# Designing a minibinder against Mmf1

A leucine on a loop is the landmark of this site on Mmf1, a mitochondrial protein of budding yeasts. Near it lie a second loop, carrying a proline and an aspartate, and a helical surface rich in polar side chains. The binder is a 76-residue miniprotein that faces these features with its first two helices.

Target sequence: MFLRNSVLRTAPVLRRGITTLTPVSTKLAPPAAASYSQAMKANNFVYVSGQIPYTPDNKPVQGSISEKAEQVFQNVKNILAESNSSLDNIVKVNVFLADMKNFAEFNSVYAKHFHTHKPARSCVGVASLPLNVDLEMEVIAVEKN

Starting binder sequence: GRAEEVLEAAVEKVGRMDIESLSPDDAGSNAYLLRNAIRSVREAGREAGLTPREVEERLADARPLLERLERVRRRQ

Computed backbone of the complex, before any changes:
Amino acid sequence: MFLRNSVLRTAPVLRRGITTLTPVSTKLAPPAAASYSQAMKANNFVYVSGQIPYTPDNKPVQGSISEKAEQVFQNVKNILAESNSSLDNIVKVNVFLADMKNFAEFNSVYAKHFHTHKPARSCVGVASLPLNVDLEMEVIAVEKN
Amino acid sequence: GRAEEVLEAAVEKVGRMDIESLSPDDAGSNAYLLRNAIRSVREAGREAGLTPREVEERLADARPLLERLERVRRRQ
């Protein structure tokens, strides 16, 4: 026989925002592999997978670091739009560069996109990136009110 | 294929916008998206052996939107 549990305390009924994990997918950014999502939403936060300089039809961008960075920002913008978010809602950016000699050129594009709103940021050099790309950027944002 | 799916999604997104109210920067970003999607469909069509006419028919919905975006972008 089951005794009454410990609900003698009146627990708050605040269950909603904690129980739902929502994957995000858009055809306007490179497809995610089967093992991850383009982004996940939880508790009004949006966690965007690292974006690399590939087009939505999954082809590498050829050209300068600036052109590659612009495509990465486009991919992030489109994933955030699908997430009810935007660049203005980003709270943290992580940037991974295969060669820190590219930092100044990358940062020139970065500063343009974050001219007014300036999220927290880390930018680091790494030994290599998937598909031998030059840069990868991931973000954490909040949903729009 | 994937190229056509991307184009269809881009046309749907941009087609919902009040294009003439966009800032020049936002118009530029959306023009970039459509130009790349158009290029991808042209490339895929050539690889599949489509005639130029058949390819351009698939782009009919996208071209007017791109033209409107470019007009807004040029207001800079």
């Amino acid at each position: 026989m089951f005794l009454r549990n410990s609900v003698l305390r009146t627990a708050p009924v605040l269950r909603r925002g904690i129980t739902t994990l929502t994957p995000v997918s858009t055809k306007l950014a490179p497809p995610a592999a089967a093992s991850y999502s383009q982004a996940m939403k939880a508790n009004n936060f949006v966690y965007v997978s690292g974006q690399i300089p590939y087009t939505p039809d999954n082809k590498p961008v050829q050209g300068s670091i600036s052109e590659k960075a612009e495509q990465v920002f486009q991919n992030v913008k489109n994933i955030l739009a699908e997430s009810n978010s935007s660049l203005d809602n980003i709270v943290k950016v992580n940037v991974f560069l295969a060669d820190m000699k590219n930092f100044a050129e990358f940062n020139s594009v970065y500063a343009k996109h974050f001219h007014t709103h300036k999220p927290a940021r880390s930018c680091v050099g790494v030994a290599s990136l998937p598909l031998n790309v030059d840069l990868e950027m991931e973000v954490i944002a909040v949903e729009k009110n | 294929g994937r190229a056509e799916e991307v184009l269809e999604a881009a046309v749907e997104k941009v087609g919902r916008m009040d294009i003439e109210s966009l800032s020049p920067d936002d118009a530029g970003s959306n023009a970039y998206l459509l130009r790349n999607a158009i290029r991808s469909v042209r490339e895929a069509g050539r690889e599949a052996g489509l005639t130029p006419r058949e390819v351009e028919e698939r782009l009919a919905d996208a071209r007017p939107l791109l033209e409107r975006l470019e007009r807004v972008r040029r207001r800079q």

All structures and binding changes here are computational predictions, not experimental observations. Each mutant is compared with the parent sequence, meaning the best design up to that point. Every change is made in the binder, and the landmark leucine is the target's Leu28.

## The target's loops and the neighbouring helical face

Changing Arg2 to Ile and Glu5 to Gln is expected to reduce affinity sharply. In the parent sequence, Arg2 on helix 1 hydrogen-bonds to the backbone of target Ala29 and Pro56 and lies against Pro31 and Asp57, while Glu5 rests on target Lys27. The mutant cannot be placed reliably. Isoleucine has no side-chain donors and glutamine has no charge, so either change could be responsible.

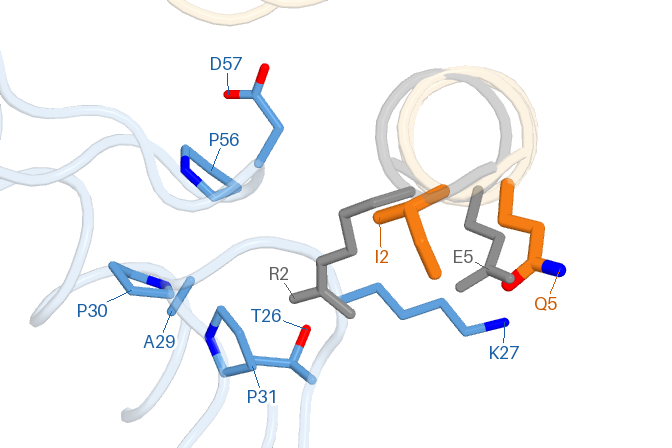
Arg2 to Ile and Glu5 to Gln, overlaid on the parent pose near Lys27, Ala29, Pro56 and Asp57, with old side chains gray, new ones orange and target residues blue. In every panel, a dashed line is a polar contact in that particular model; the text goes by what most predictions agree on, which may be fewer bonds.

Tyr32 to Gln gives a much poorer predicted binder. The tyrosine, on helix 2, hydrogen-bonds to target Gln71 and leans on Gln74; with glutamine, the binding position becomes uncertain. Glutamine can also form hydrogen bonds, so what is missing is probably the ring's broad, flat surface.

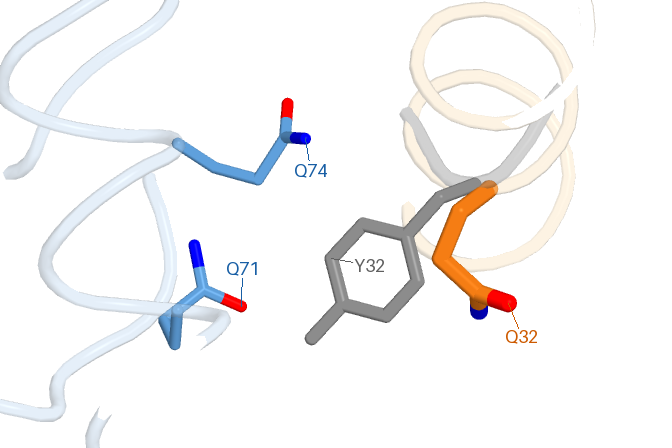
Tyr32 to Gln, overlaid on the parent pose beside target Gln71 and Gln74.

The mutant combining Ala3 to Ser with Ala9 to Gly scores below the parent sequence. Ala3 only grazes target Asp57, but Ala9 sits against Leu28, and no dependable complex emerges once they are replaced. Glycine removes the contacting methyl group and tends to loosen helices, making it the likelier cause.

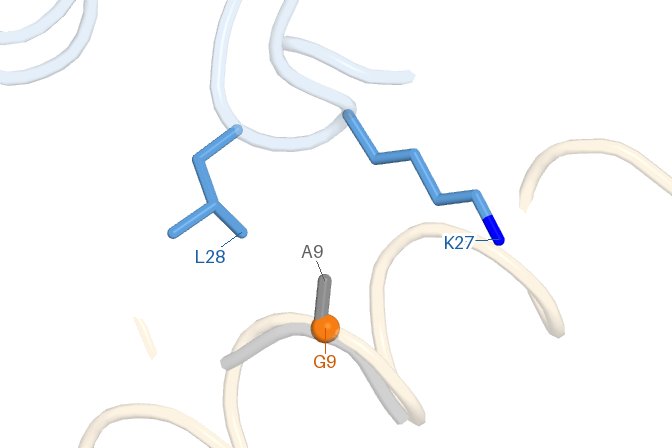
Ala9 to Gly beside target Lys27 and Leu28.

## Around target Leu28

With Leu33 to Phe, predicted affinity falls steeply. This helix 2 leucine meets target Leu28, and the phenylalanine mutant finds no clear docking position. Both side chains are hydrophobic, which suggests that the larger, rigid ring does not fit.

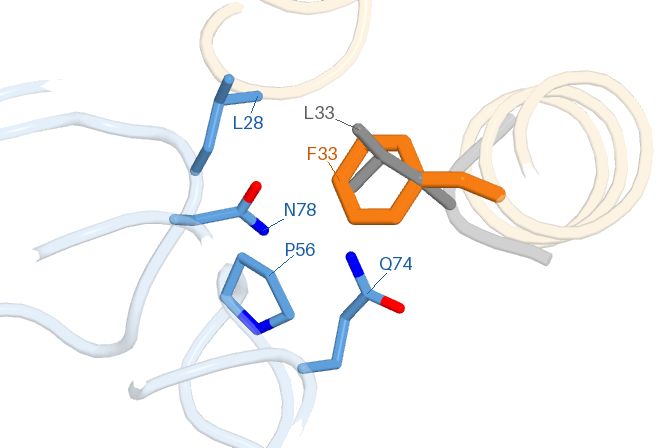
Leu33 to Phe among target Leu28, Pro56, Gln74 and Asn78.

Val6 to Ala together with Ala9 to Gly scores far below the parent sequence. Val6 normally covers target Pro56 and Asp57, and Ala9 touches Leu28. Trimming both plausibly leaves helix 1 too little surface against the loops, though the mutant's placement is too uncertain to show this.

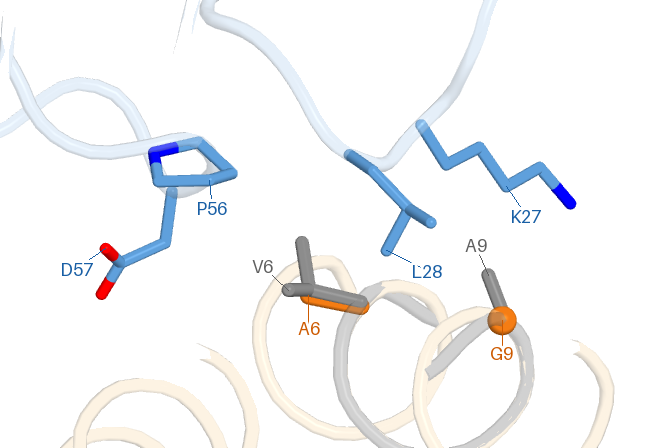
Val6 to Ala and Ala9 to Gly, overlaid on the parent pose near target Lys27, Leu28, Pro56 and Asp57.

Leu33 to Asn is expected to enhance affinity. The position gives up its contact with target Leu28 and instead hydrogen-bonds to Gln74 and Asn78. Binder Asn36 also gains a hydrogen bond to target Gln71, and Ala9 reaches Lys27, while binder Lys13 and Ser29 lose their bonds to target Asn78 and Lys77, respectively. A compact amide seems to suit this polar edge better than leucine or phenylalanine does. Asn33 joins the parent sequence.

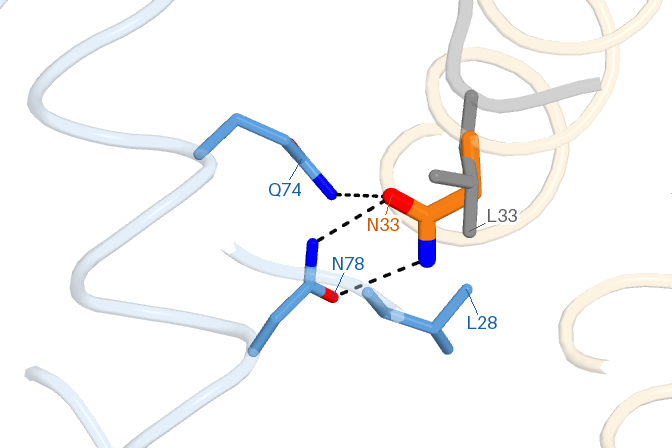
Leu33 to Asn beside target Leu28, Gln74 and Asn78.

Ala10 to Ser makes a poorer predicted binder. Either residue merely brushes target Leu28 from helix 1, so the contacts do not explain the loss. Serine's weaker preference for helices may contribute.

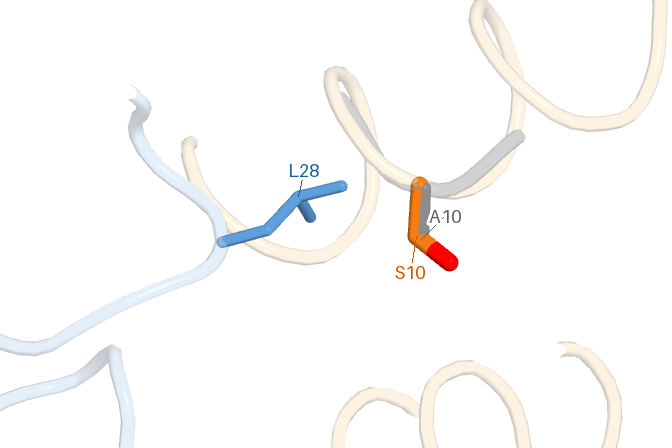
Ala10 to Ser near target Leu28.

Pairing Ala9 to Leu with Ser40 to Asn is expected to reduce affinity greatly. Ala9 nestles against target Lys27 and Leu28, and Ser40, on helix 2, hydrogen-bonds to target Asp57. The mutant has no trustworthy bound arrangement. Each change enlarges a small side chain at the interface, so crowding at either place is plausible.

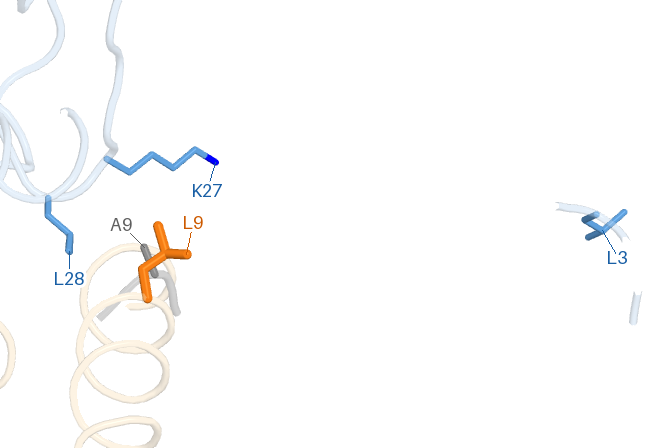
Ala9 to Leu with target Leu3, Lys27 and Leu28.

## Along helix 1 and across to helix 2

Arg2 to Pro with Glu8 to Tyr scores far below the parent sequence. Arginine's contact with target Pro31 and its hydrogen bond to the Pro56 backbone disappear, and proline only skims Asp57. Position 8 has no consistent partner before or after. Binder Glu5 gains a salt bridge to target Lys27, which apparently cannot compensate.

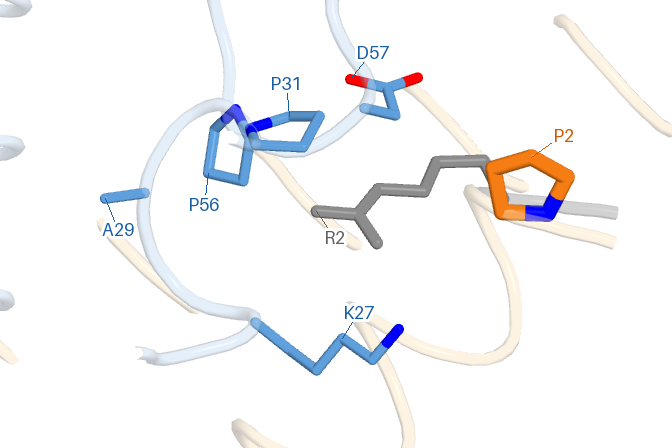
Arg2 to Pro near target Pro31, Pro56 and Asp57.

A much poorer predicted binder results from Glu8 to Arg plus Tyr32 to Glu. Glu8 makes no lasting target contact, whereas Tyr32 lies across target Gln71 and Gln74. The mutant's pose is unresolved. Losing the ring may again be the trouble, perhaps compounded by a negative charge near target Glu70, but the charge reversal at position 8 could also matter.

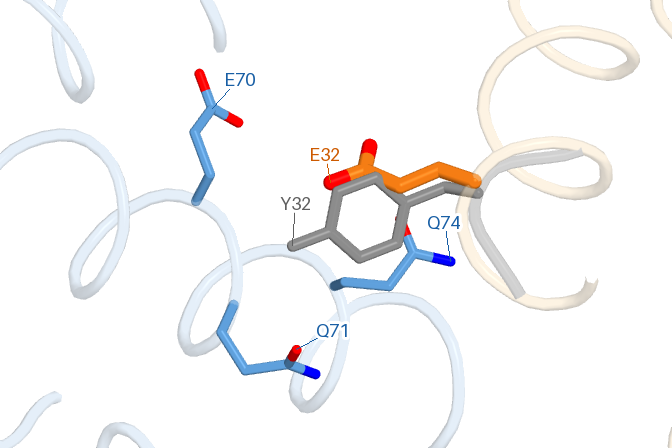
Tyr32 to Glu, overlaid on the parent pose beside target Glu70, Gln71 and Gln74.

Arg16 to Met is expected to reduce affinity substantially. Neither side chain keeps a steady hold on the target, so direct contacts offer no explanation. The positive charge might help at longer range or within the binder itself.

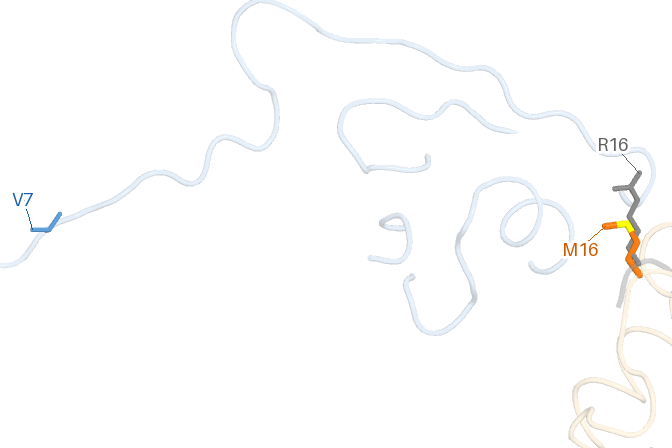
Arg16 to Met with target Val7.

Glu5 to Asp and Lys13 to Val leave predicted affinity essentially unchanged. Position 5 stays at the fringe of target Lys27. Lys13 lightly touches target Leu28, Asn78 and Ala81, and valine brushes only Leu28; binder Val6 also slips off target Asp57. These contacts appear to contribute little, and the parent sequence is kept.

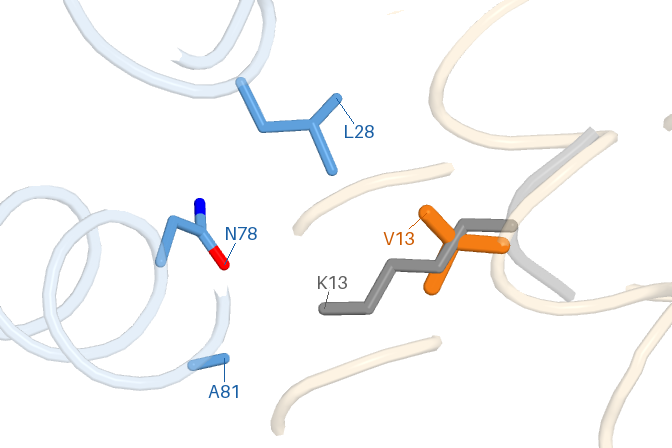
Lys13 to Val near target Leu28, Asn78 and Ala81.

The mutant carrying Glu12 to Tyr and Arg16 to Lys scores about level with the parent sequence and is not carried forward. Neither position engages the target consistently, though binder Glu5 gains a salt bridge to target Lys27 and binder Ser40 settles against Asp57. Lysine keeps the charge that methionine removed, which fits a role for positive charge at position 16 without proving it.

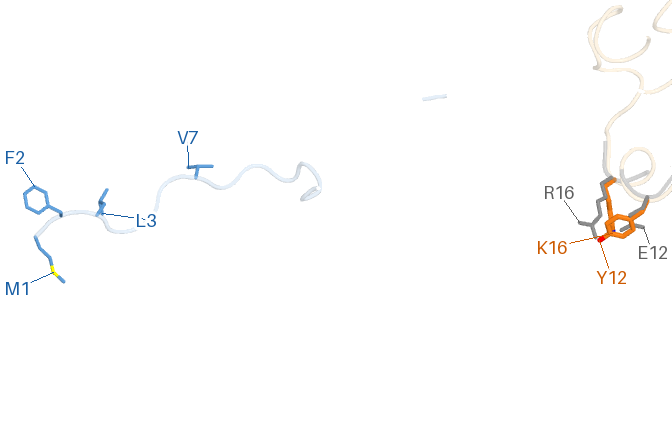
Glu12 to Tyr and Arg16 to Lys with target Met1, Phe2, Leu3 and Val7.

Arg2 to Ile, this time with Ser29 to Leu, yields a poorer predicted binder. Isoleucine still meets target Asp57 but loses Pro31 and the bond to the Pro56 backbone. On helix 2, Ser29 hydrogen-bonds to target Gln74, whereas leucine rests on Lys77 instead. Binder Asn36 loses its bond to target Gln71, while Glu5 pairs with Lys27. Trading hydrogen bonds for nonpolar contact seems a bad exchange here.

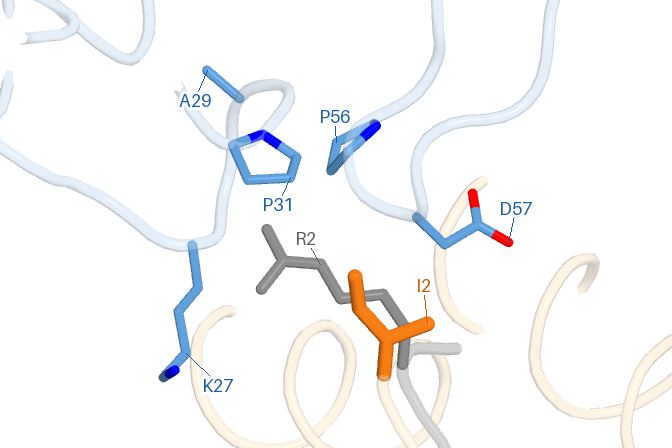
Arg2 to Ile near target Ala29, Pro31, Pro56 and Asp57.

Arg2 to Lys combined with Glu12 to Lys is expected to reduce affinity severely. Glu12 has no regular target partner, but Arg2 spans target Pro31, Pro56 and Asp57, and the mutant cannot be positioned with confidence. Lysine keeps the charge, so arginine's flat, hydrogen-bonding guanidinium group may be what counts. The charge reversal at position 12 remains another possible cause.

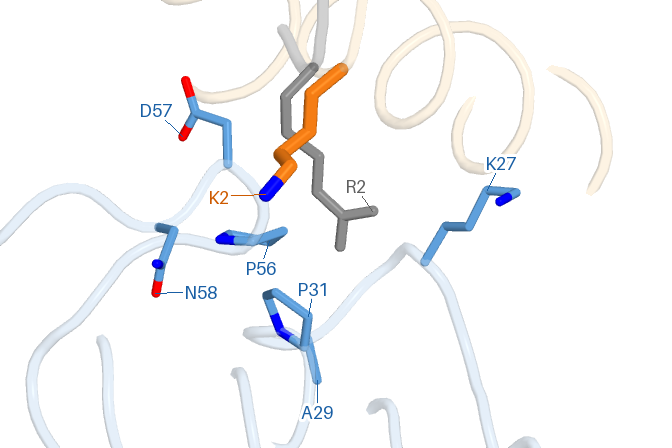
Arg2 to Lys near target Pro31, Pro56, Asp57 and Asn58.

## Between the loops and along target Gln71 and Gln74

Val6 to Phe with Glu43 to Asp scores above the parent sequence. Valine lies on target Pro56 and Asp57, while the ring bridges Leu28 and Pro56. Position 43, on helix 2, stays without a steady target contact. Binder Arg2 loses its bond to the target's Pro56 backbone, and Ala9 leaves Lys27. Added hydrophobic contact may outweigh these losses, although the two changes are not tested separately. Both enter the parent sequence.

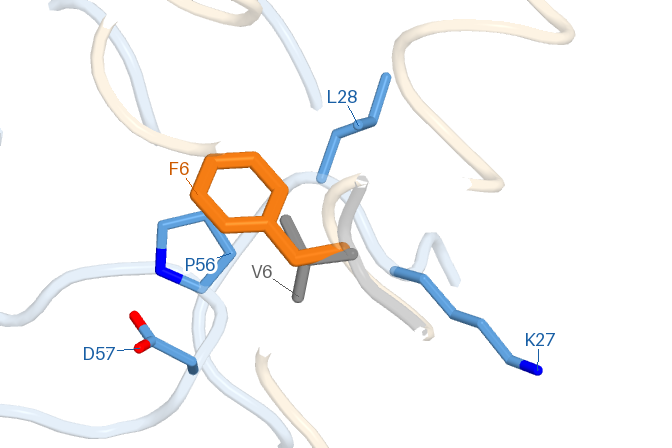
Val6 to Phe among target Lys27, Leu28, Pro56 and Asp57.

Glu5 to Gln and Ala10 to Ile together make a far poorer predicted binder. Gln5 lies more fully against target Lys27, and Ile10, like alanine, hardly reaches Leu28. The losses appear elsewhere: binder Lys13 leaves target Leu28, Ser29 loses its backbone hydrogen bond to target Gln74, and Tyr32 loses its bond to the backbone of target Gln71. The binder may have shifted slightly, but it is unclear which change would cause that.

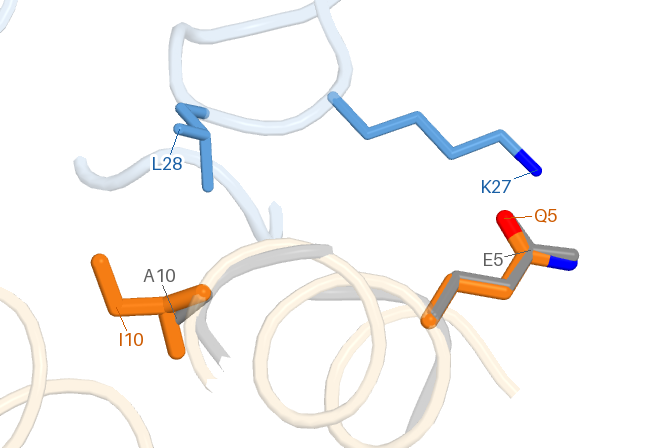
Glu5 to Gln and Ala10 to Ile beside target Lys27 and Leu28.

Returning Phe6 to Val while changing Tyr32 to Phe is expected to enhance affinity. Phe32 keeps the ring's contact with target Glu70, Gln71 and Gln74, but lacks tyrosine's hydrogen bonding to Gln71. Val6 trades target Leu28 for Asp57 and stays on Pro56. Binder Arg2 regains its bonds to the backbone of target Ala29 and Pro56, while Lys13 leaves Leu28. Neither change can take sole credit, but the hydroxyl at position 32 appears dispensable. Both changes are kept.

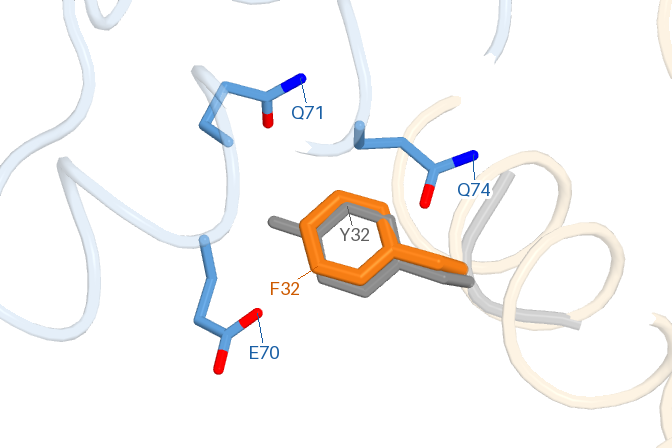
Tyr32 to Phe against target Glu70, Gln71 and Gln74.

## The whole interface

This last mutant is the best design overall. It scores far above the starting binder and has a confidently predicted interface, differing only by Tyr32 to Phe, Leu33 to Asn and Glu43 to Asp.

Final binder sequence: GRAEEVLEAAVEKVGRMDIESLSPDDAGSNAFNLRNAIRSVRDAGREAGLTPREVEERLADARPLLERLERVRRRQ

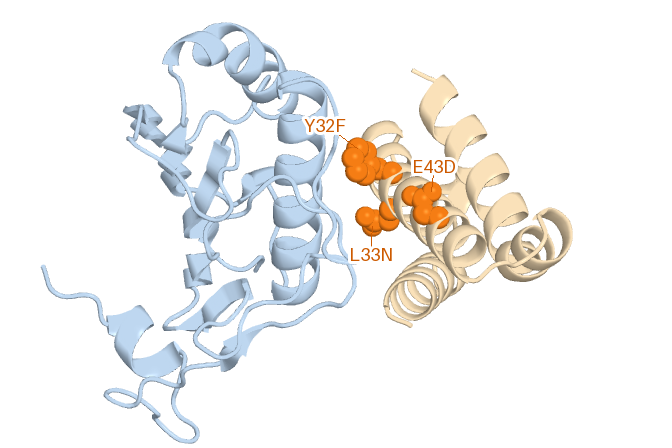
The final complex, with the target pale blue, the binder pale orange and side chains that differ from the start shown as orange spheres.

Against the target's loops, the predictions favor arginine at binder position 2, reaching the backbone of target Ala29 and Pro56. Every mutant replacing it scores lower, though each carries a second change. Position 6 suits a hydrophobic side chain on target Pro56, either valine or phenylalanine. Position 9 seems to need alanine's small size against target Lys27 and Leu28, and Ser40 supplies a small hydrogen-bonding partner for target Asp57.

Against the helical face, the predictions favor an aromatic ring at binder position 32, lying over target Glu70, Gln71 and Gln74. Compact polar residues surround it: Ser29 bonds to target Gln74, Asn33 to Gln74 and Asn78, and Asn36 to Gln71. Asn33 is the only gain traced to a single change.

The predictions argue against a bulky ring at position 33, against glutamine or glutamate at 32 and, less directly, against glycine or leucine at 9. They also favor keeping Ala10 and a positive charge at position 16, even though neither makes substantial contact with the target.